Client: What is the target, and where on it does the antibody sit?

Consultant: The target is a small ubiquitin-related modifier (SUMO) from Anthemideae, one of a family of small proteins that cells attach to other proteins to regulate them. The modelled site combines an exposed strand surface, with some greasy side chains, and neighboring loops rich in acidic residues. These structures and binding outcomes are computational estimates from predicted interfaces; nothing here has been measured.

Client: These are the starting sequences, with residues numbered sequentially along each chain.
SUMO target: MKPVKSEDKKPFGNQSVHINLKVKSQDGMEVSFRIKRNTKLQTLINEYCDKQSKETKGSVILLNGDHFSAEKTPDELEMEDGDEIEFMLHMDGGGGRSSWI
Starting VH and VL, the first parent sequence: VH: EVQLVESGGGLVQPGRSLRLSCAASGFTVRDNDMHWARQVPGKGLEWVSGIKKGGKTAEYADSVKGRFAMSRDNAKNSLYLEMNSLRTEDTALYYCAKYSFRLTVGTLTFSSVWGQGTTVTVSS VL: DIQMTQSPSSLSASVGDRVTITCRASQSVYFILSWYQQKPGKAPKLLINSASRLQSGVPPWFSGSGSGTDFTLTISSLQPEDFATYYCQQQYPLPRTFGQGTKVEIK

Backbone model:
Amino acid sequence: MKPVKSEDKKPFGNQSVHINLKVKSQDGMEVSFRIKRNTKLQTLINEYCDKQSKETKGSVILLNGDHFSAEKTPDELEMEDGDEIEFMLHMDGGGGRSSWI
Amino acid sequence: EVQLVESGGGLVQPGRSLRLSCAASGFTVRDNDMHWARQVPGKGLEWVSGIKKGGKTAEYADSVKGRFAMSRDNAKNSLYLEMNSLRTEDTALYYCAKYSFRLTVGTLTFSSVWGQGTTVTVSS
Amino acid sequence: DIQMTQSPSSLSASVGDRVTITCRASQSVYFILSWYQQKPGKAPKLLINSASRLQSGVPPWFSGSGSGTDFTLTISSLQPEDFATYYCQQQYPLPRTFGQGTKVEIK
């Protein structure tokens, strides 16, 4: 998903059908997504991980700083435009394994 | 200045209902995670319910699910806790709390602000 | 629900003592754990968030450590104002459960 730039004047699509949200990682990277409000969030997480060459294993994924079920949709979670998903890689307190980056 | 003021506590008989209010100032309840917690005299703290930023649906502790209803009035910048079918074990000091968070490079941080509480006594 | 177990339930200590309080979660809460201080008649005060990060204005003799299931609050040199009850709370999944508390009393 490409960020929206000055070269792209198209407004958001149908506001009632789609939502714009951000995925922010602990390295400071931020990626914007536009998805349908009836799409399971697991689909977005999978797409983010694929595009960013990241894995969900060992990650903590939050919605506006809180736990959520990725099997739910933006509608079910009552999400709004500009909501933030936080992707924090490898928050493990034991074991001695290295973080994967 | 961030402040939370709870009200509506009192003495009620088991099986009755009571509505608690929490008036917030210095921030917008809509833009924050808001929670109710309680403390039974002589015992520890218990999370009761919460409503997420922007959300309309509250979550509840099992001990109160089906009996308590939390709501948010964004226009009045207030929270409510409607407590139905009250039991003696619901006797507690009830707090409302604001939680906020921030993801920065390398860390997640958050803060909380609590009111002073309102006392609910459920007794015959 | 995640159970949070604090140890000890209470302790007696003198000013200047090092105090260690532990908190164990029944399953991993990663780093999403807070420590609160509560004095009689007062609301809980957040001391530490994210297991180890001190809140603004919290004295430097408080520290927190741990991740996953095992967490520690340390008061390196107990001061008169630190006699209080301390609670841990996990904030990863709902319900955001508290430990039962640890009362720190004057010896």
């Amino acid at each position: 998903m490409k960020p929206v730039k000055s070269e792209d004047k198209k407004p958001f699509g149908n506001q009632s059908v789609h939502i714009n949200l951000k995925v922010k990682s602990q390295d400071g990277m931020e990626v914007s997504f536009r998805i349908k409000r009836n799409t399971k969030l697991q689909t977005l997480i999978n797409e983010y991980c694929d595009k960013q060459s990241k894995e969900t294993k060992g990650s903590v994924i939050l919605l506006n700083g809180d736990h959520f079920s990725a099997e739910k949709t933006p509608d079910e979670l009552e999400m709004e435009d500009g909501d933030e998903i936080e992707f924090m890689l490898h928050m493990d307190g034991g074991g001695g394994r290295s973080s994967w980056i | 200045e961030v402040q939370l003021v709870e009200s509506g506590g009192g003495l009620v008989q088991p099986g009755r209902s009571l509505r608690l209010s929490c008036a917030a100032s210095g921030f917008t309840v809509r833009d924050n995670d808001m929670h109710w917690a309680r403390q039974v005299p002589g015992k520890g703290l218990e999370w009761v319910s919460g409503i997420k930023k922007g959300g309309k649906t509250a979550e509840y502790a099992d001990s109160v699910k089906g009996r308590f209803a939390m709501s948010r009035d964004n226009a009045k910048n207030s929270l409510y806790l409607e407590m139905n079918s009250l039991r003696t074990e619901d006797t507690a000091l009830y707090y409302c709390a604001k939680y906020s968070f921030r993801l920065t490079v390398g860390t997640l941080t958050f803060s909380s602000v609590w009111g002073q509480g309102t006392t609910v006594t459920v007794s015959s | 629900d995640i159970q949070m177990t604090q140890s000890p339930s209470s302790l007696s200590a003198s000013v200047g003592d090092r105090v260690t309080i532990t908190c164990r979660a029944s399953q991993s809460v990663y780093f999403i754990l807070s420590w609160y201080q509560q004095k009689p008649g007062k609301a809980p005060k957040l001391l530490i968030n994210s297991a180890s990060r001190l809140q603004s204005g919290v004295p430097p003799w408080f520290s927190g450590s741990g991740s996953g299931t095992d967490f520690t609050l340390t008061i390196s040199s107990l001061q008169p104002e630190d006699f209080a009850t301390y609670y841990c709370q996990q904030q990863y999944p709902l319900p955001r459960t508290f430990g039962q508390g640890t009362k720190v009393e004057i010896k």
How does this parent sit on SUMO?

Consultant: VH R30 forms a salt bridge with SUMO E80, and VL R96 forms one with D66. VH L103 packs against K24, S25, E86 and M88, while VL Y92 covers L62 and H67. VH D33 lies close to D66, so two negative charges face each other.

Client: What does the first variant do, with VH L103V in CDR-H3, VL F31N in CDR-L1 and VL P93I in CDR-L3?

Consultant: It is predicted to impair binding, so the parent sequence stays. L103 packs on the strands and its backbone hydrogen-bonds to K24; F31 packs on M91 and P93 on H67. The model settles on no contacts for the replacements. Valine's smaller size and asparagine's polarity may both weaken greasy packing, but the mutations aren't separated.

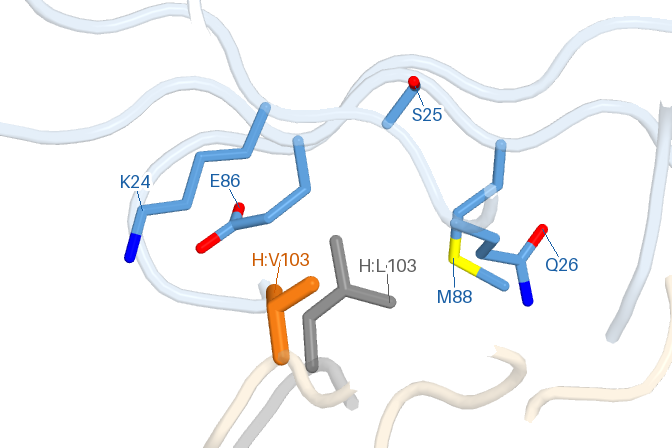
VH L103V near SUMO K24, S25, Q26, E86 and M88, with the old side chain gray, the new one orange and the target's residues blue. Dashes in these pictures mark polar contacts in a single prediction; the description keeps to bonds found in a majority of the models.

Client: On that same parent, what about VH F101N in CDR-H3 with VL Y92R in CDR-L3?

Consultant: This variant is less likely to bind, by the model, and is dropped. F101 packs on G65 and E86, and Y92 on L62 and H67. Neither new side chain has a dependable position. Losing two aromatic rings at once is a plausible cause, though the pair can't be split.

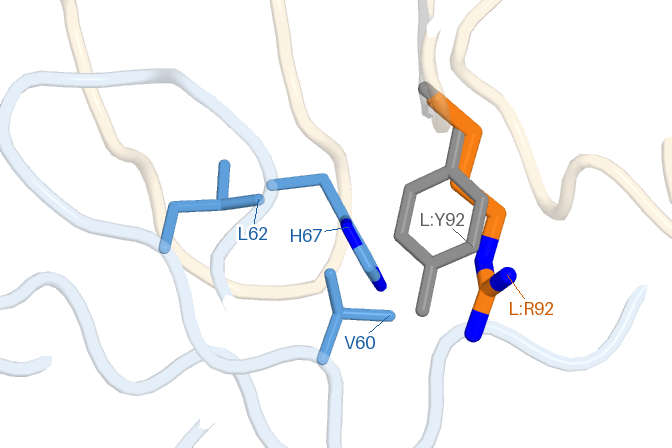
VL Y92R, laid onto the earlier design's pose, near SUMO V60, L62 and H67.

Client: And three CDR-H3 mutations together: VH L103V, V105L and G106Y?

Consultant: Inferior by the score, so the parent sequence is again unchanged. L103 has the strand packing already described, V105 only grazes Q26, D27 and G28, and G106 pairs backbone to backbone with Q26. The new contacts are unresolved. Tyrosine is far bulkier than glycine and may crowd that pairing, but L103V could equally contribute.

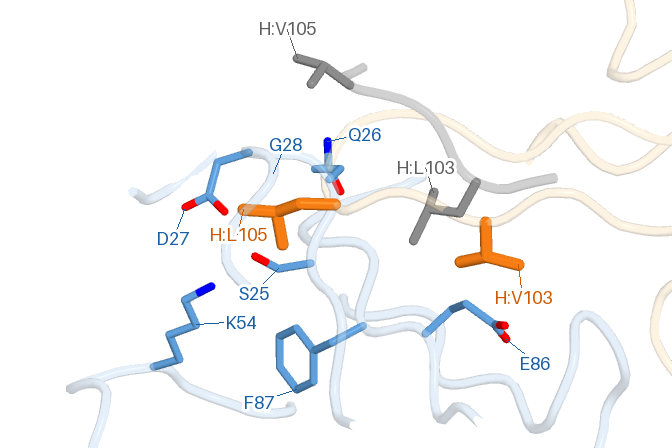
VH L103V and V105L, laid onto the earlier design's pose, near SUMO S25, Q26, D27, G28, K54, E86 and F87.

Client: What if VH K52R in CDR-H2, VH V105Y and VL Y92F are combined?

Consultant: Predicted binding is about the same, and the parent sequence is kept. K52 packs on D66 and hydrogen-bonds to the backbone of H67. Arginine keeps the positive charge and phenylalanine keeps the aromatic ring, which may be why little changes, although the new contacts themselves are uncertain.

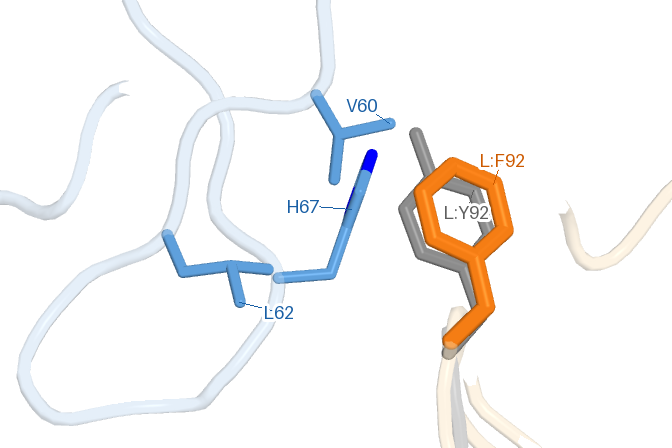
VL Y92F near SUMO V60, L62 and H67.

Client: Next, three more in CDR-H3: VH F101H, L108F and F110R?

Consultant: This variant is predicted to improve binding and becomes the new parent sequence. F101 packed on G65 and E86; H101 contacts N64 and G65, hydrogen-bonding to their backbone and to E86. At 108, packing on M88 widens to L62 and G65. F110 had no steady contact, whereas R110 reaches the backbone of G65 and forms a salt bridge with D66. Elsewhere, VL F31 now packs on M88. Polar and positive groups plausibly suit this acidic edge, but the three mutations share the credit.

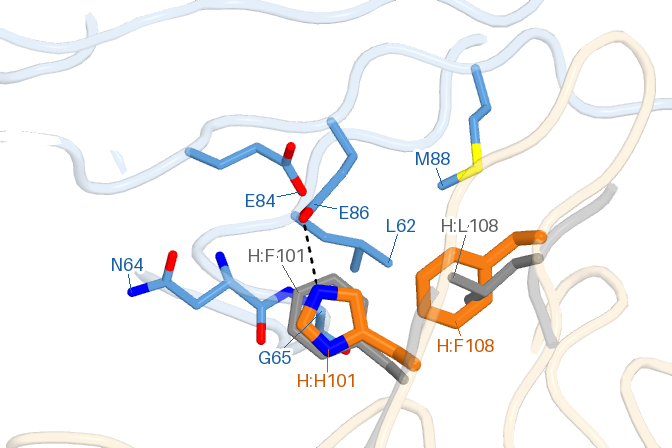
VH F101H and L108F near SUMO L62, N64, G65, E84, E86 and M88.

Client: On this new parent, what do VH K52G and VL F31Y do?

Consultant: They make binding much less likely, by the model, so the parent stands. K52 still touches D66 and the backbone of H67, and F31 packs on V60 and M88. No reliable contacts replace these. Glycine has no side chain to carry K52's charge, a likely part of the loss; the share due to F31Y is unknown.

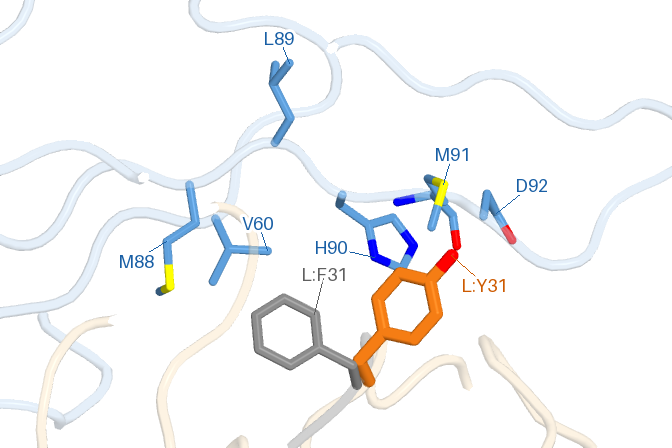
VL F31Y, laid onto the earlier design's pose, near SUMO V60, M88, L89, H90, M91 and D92.

Client: And VH R30V in CDR-H1 with VH G106V in CDR-H3?

Consultant: Far inferior by the score, and not carried forward. R30 holds the salt bridge with E80, and G106 the backbone pairing with Q26. Uncharged valine cannot form that salt bridge, which may explain some of the drop. G106V could add to it, and the model leaves both new side chains unsettled.

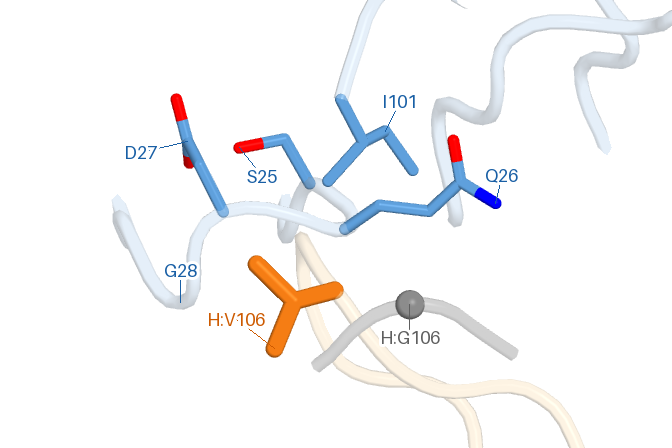
VH G106V, laid onto the earlier design's pose, near SUMO S25, Q26, D27, G28 and I101.

Client: What happens with asparagine at two positions, VH K52N and VL R96N?

Consultant: Predicted binding is strongly impaired, and the parent sequence remains. Both original residues contact D66, K52 by packing and R96 through a salt bridge; K52 also bonds to the backbone of H67. The replacements have no clear contacts. Removing two positive charges beside an acid is the probable problem, with the blame undivided.

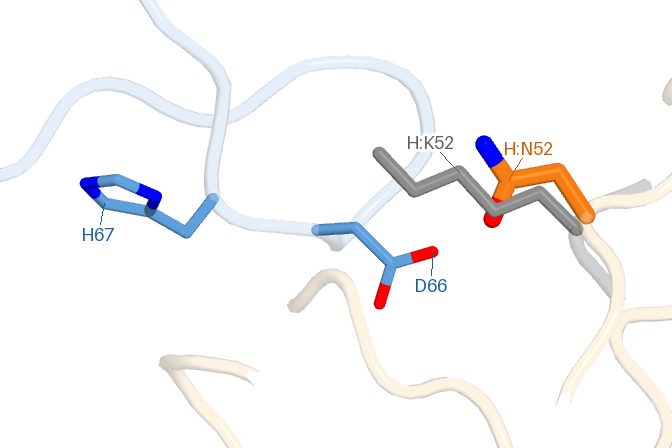
VH K52N, laid onto the earlier design's pose, near SUMO D66 and H67.

Client: Does VH G54V in CDR-H2 work with VL I32V in CDR-L1?

Consultant: No, this variant is less likely to bind, by the model, and the parent is retained. V54 gains packing on N64 and D83, where G54 merely brushed E80. But V32 loses I32's packing on L62, the pose shifts, and R30's salt bridge with E80 disappears. The new contact probably doesn't repay the lost charge pairing.

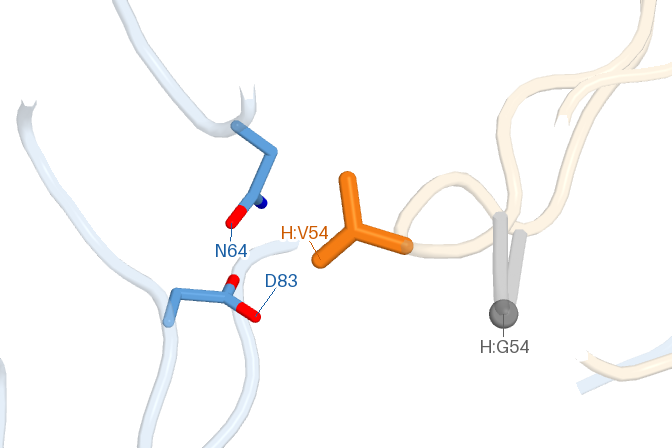
VH G54V near SUMO N64 and D83, with the old binder laid onto the new pose.

Client: How about VH K53L in CDR-H2 and VH T107S in CDR-H3?

Consultant: It is far less likely to bind, by the model, and is set aside. K53 makes only a glancing contact with N64, and T107 has no steady one, so the contacts don't explain so large a loss. Swapping a positive side chain for a greasy one near acidic residues is a possible reason.

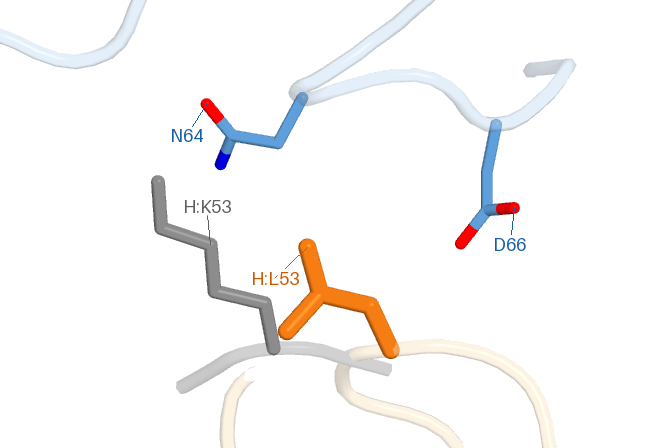
VH K53L near SUMO N64 and D66.

Client: What do VH S112T in CDR-H3 and VL S52E in CDR-L2 do?

Consultant: Together they are superior by the score and give a new parent sequence. The direct contacts say little: position 112 touches nothing steadily before or after, and E52 only skims S98. The pose shifts, however, letting VH K53 form a salt bridge with D83 and H101 hydrogen-bond to E84. Those gains may account for the improvement, but which mutation prompts them is unclear.

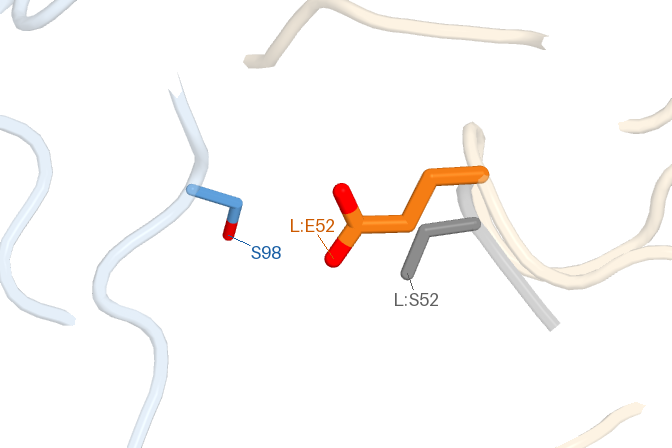
VL S52E near SUMO S98.

Client: From this parent, what about VH L103D, VH T104A and VL F31W?

Consultant: Predicted binding is greatly impaired, leaving the parent in place. L103 packs on K24, S25, Q26, E86 and M88, T104 brushes Q26, and F31 packs on V60, M88 and W100. The model finds no trustworthy replacement contacts. A charged aspartate is a poor substitute for leucine against M88, though the other two mutations may also matter.

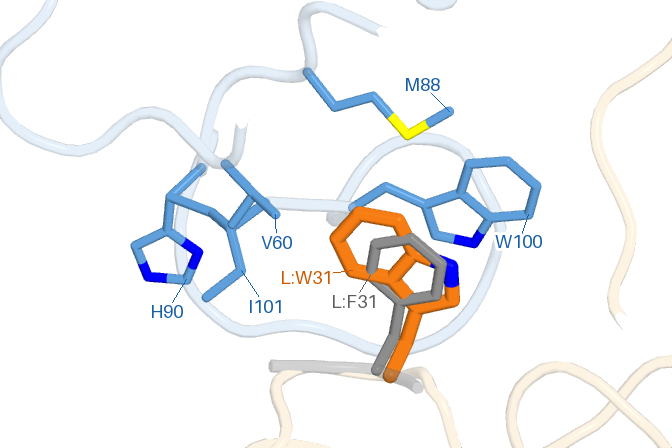
VL F31W near SUMO V60, M88, H90, W100 and I101.

Client: And two in VL, E52Y and Y92L?

Consultant: Much inferior by the score, so the parent sequence holds. Y52 just grazes G95. L92 keeps packing on H67 but loses L62 and the backbone pairing with H67. In VH, K52 drops its bond to the backbone of H67 and K53 its salt bridge with D83. Leucine lacks tyrosine's broad ring, which may cost packing, but E52Y isn't excluded as a cause.

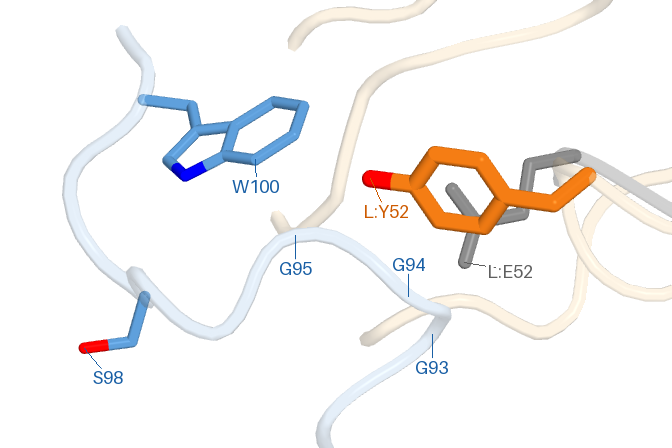
VL E52Y near SUMO G93, G94, G95, S98 and W100.

Client: What does VH D33N in CDR-H1 do alone?

Consultant: It is predicted to improve binding and is carried forward. D33 sits near D66, like charge against like. N33 instead hydrogen-bonds to the backbone of N64. Removing the repulsion is the likely reason, and as a single mutation it takes the credit.

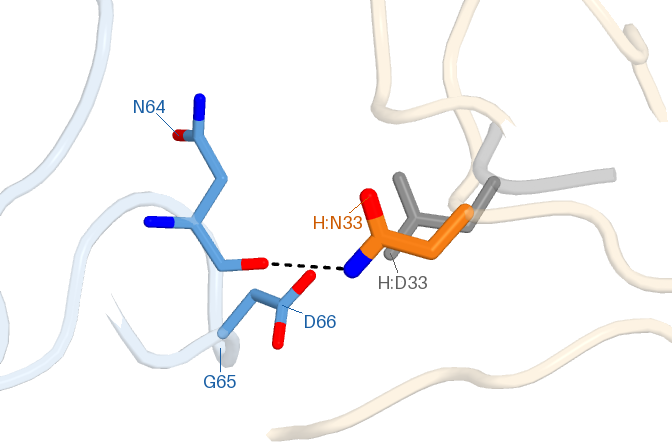
VH D33N near SUMO N64, G65 and D66.

Client: On that parent, what about VH T107S again, now with VL R96K?

Consultant: This variant is more likely to bind, by the model, and becomes the parent sequence. K96 keeps the salt bridge with D66, consistent with a need for positive charge there. S107 only brushes Q26, and H101 loses its bond to E84, so the contacts don't explain the gain.

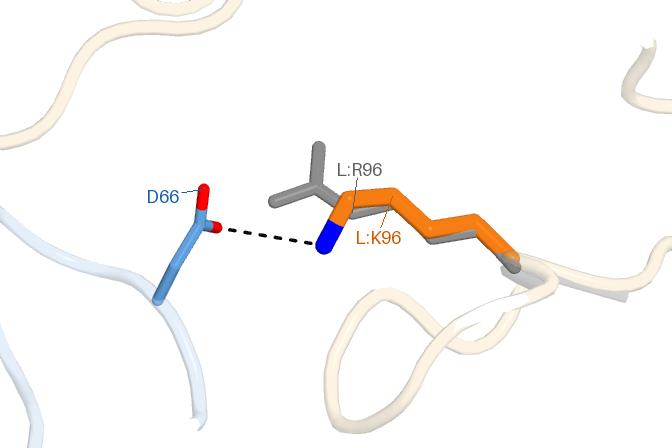
VL R96K near SUMO D66.

Client: Which sequence is best overall, then?

Consultant: That one, predicted to bind far better than the starting design. It carries VH D33N, F101H, T107S, L108F, F110R and S112T, plus VL S52E and R96K.
Best VH and VL: VH: EVQLVESGGGLVQPGRSLRLSCAASGFTVRDNNMHWARQVPGKGLEWVSGIKKGGKTAEYADSVKGRFAMSRDNAKNSLYLEMNSLRTEDTALYYCAKYSHRLTVGSFTRSTVWGQGTTVTVSS VL: DIQMTQSPSSLSASVGDRVTITCRASQSVYFILSWYQQKPGKAPKLLINSAERLQSGVPPWFSGSGSGTDFTLTISSLQPEDFATYYCQQQYPLPKTFGQGTKVEIK

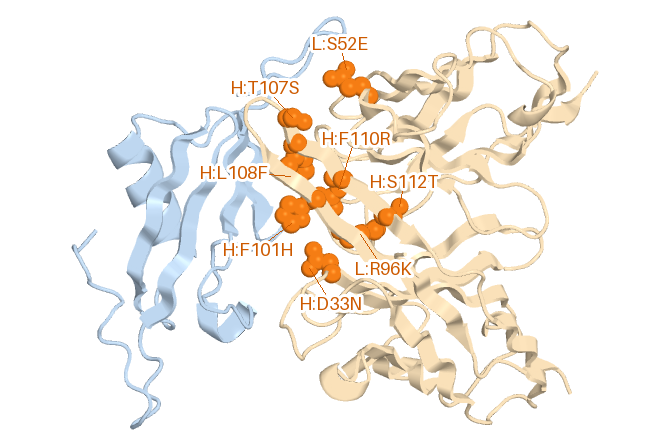
The whole final complex, with SUMO pale blue, the antibody pale orange and the side chains that differ from the start as orange spheres.

Client: What does this target want from a binder?

Consultant: The predictions favor positive side chains facing SUMO's acids: VH R30 toward E80, K53 toward D83, and VH R110 and VL K96 toward D66. At VH 52, arginine is tolerated in company, while glycine and asparagine appear only in much poorer variants. VH 33 is best neutral rather than acidic, the one lesson a single mutation isolates.

Against the strands, they favor greasy bulk: VH L103 and F108 around M88, with VL F31 and Y92 alongside. Valine and aspartate at 103 appear only in losing variants, as do asparagine, tyrosine and tryptophan at VL 31. Position 92 seems to want an aromatic ring. VH H101 suits the N64 and G65 backbone, yet asparagine there sits in a losing pair, so polarity alone may not suffice. VH G106 is best left small. Avoid acids near D66 and the loss of lysine or arginine along the acidic edge. Most of these mutations were combined, so their separate effects remain uncertain.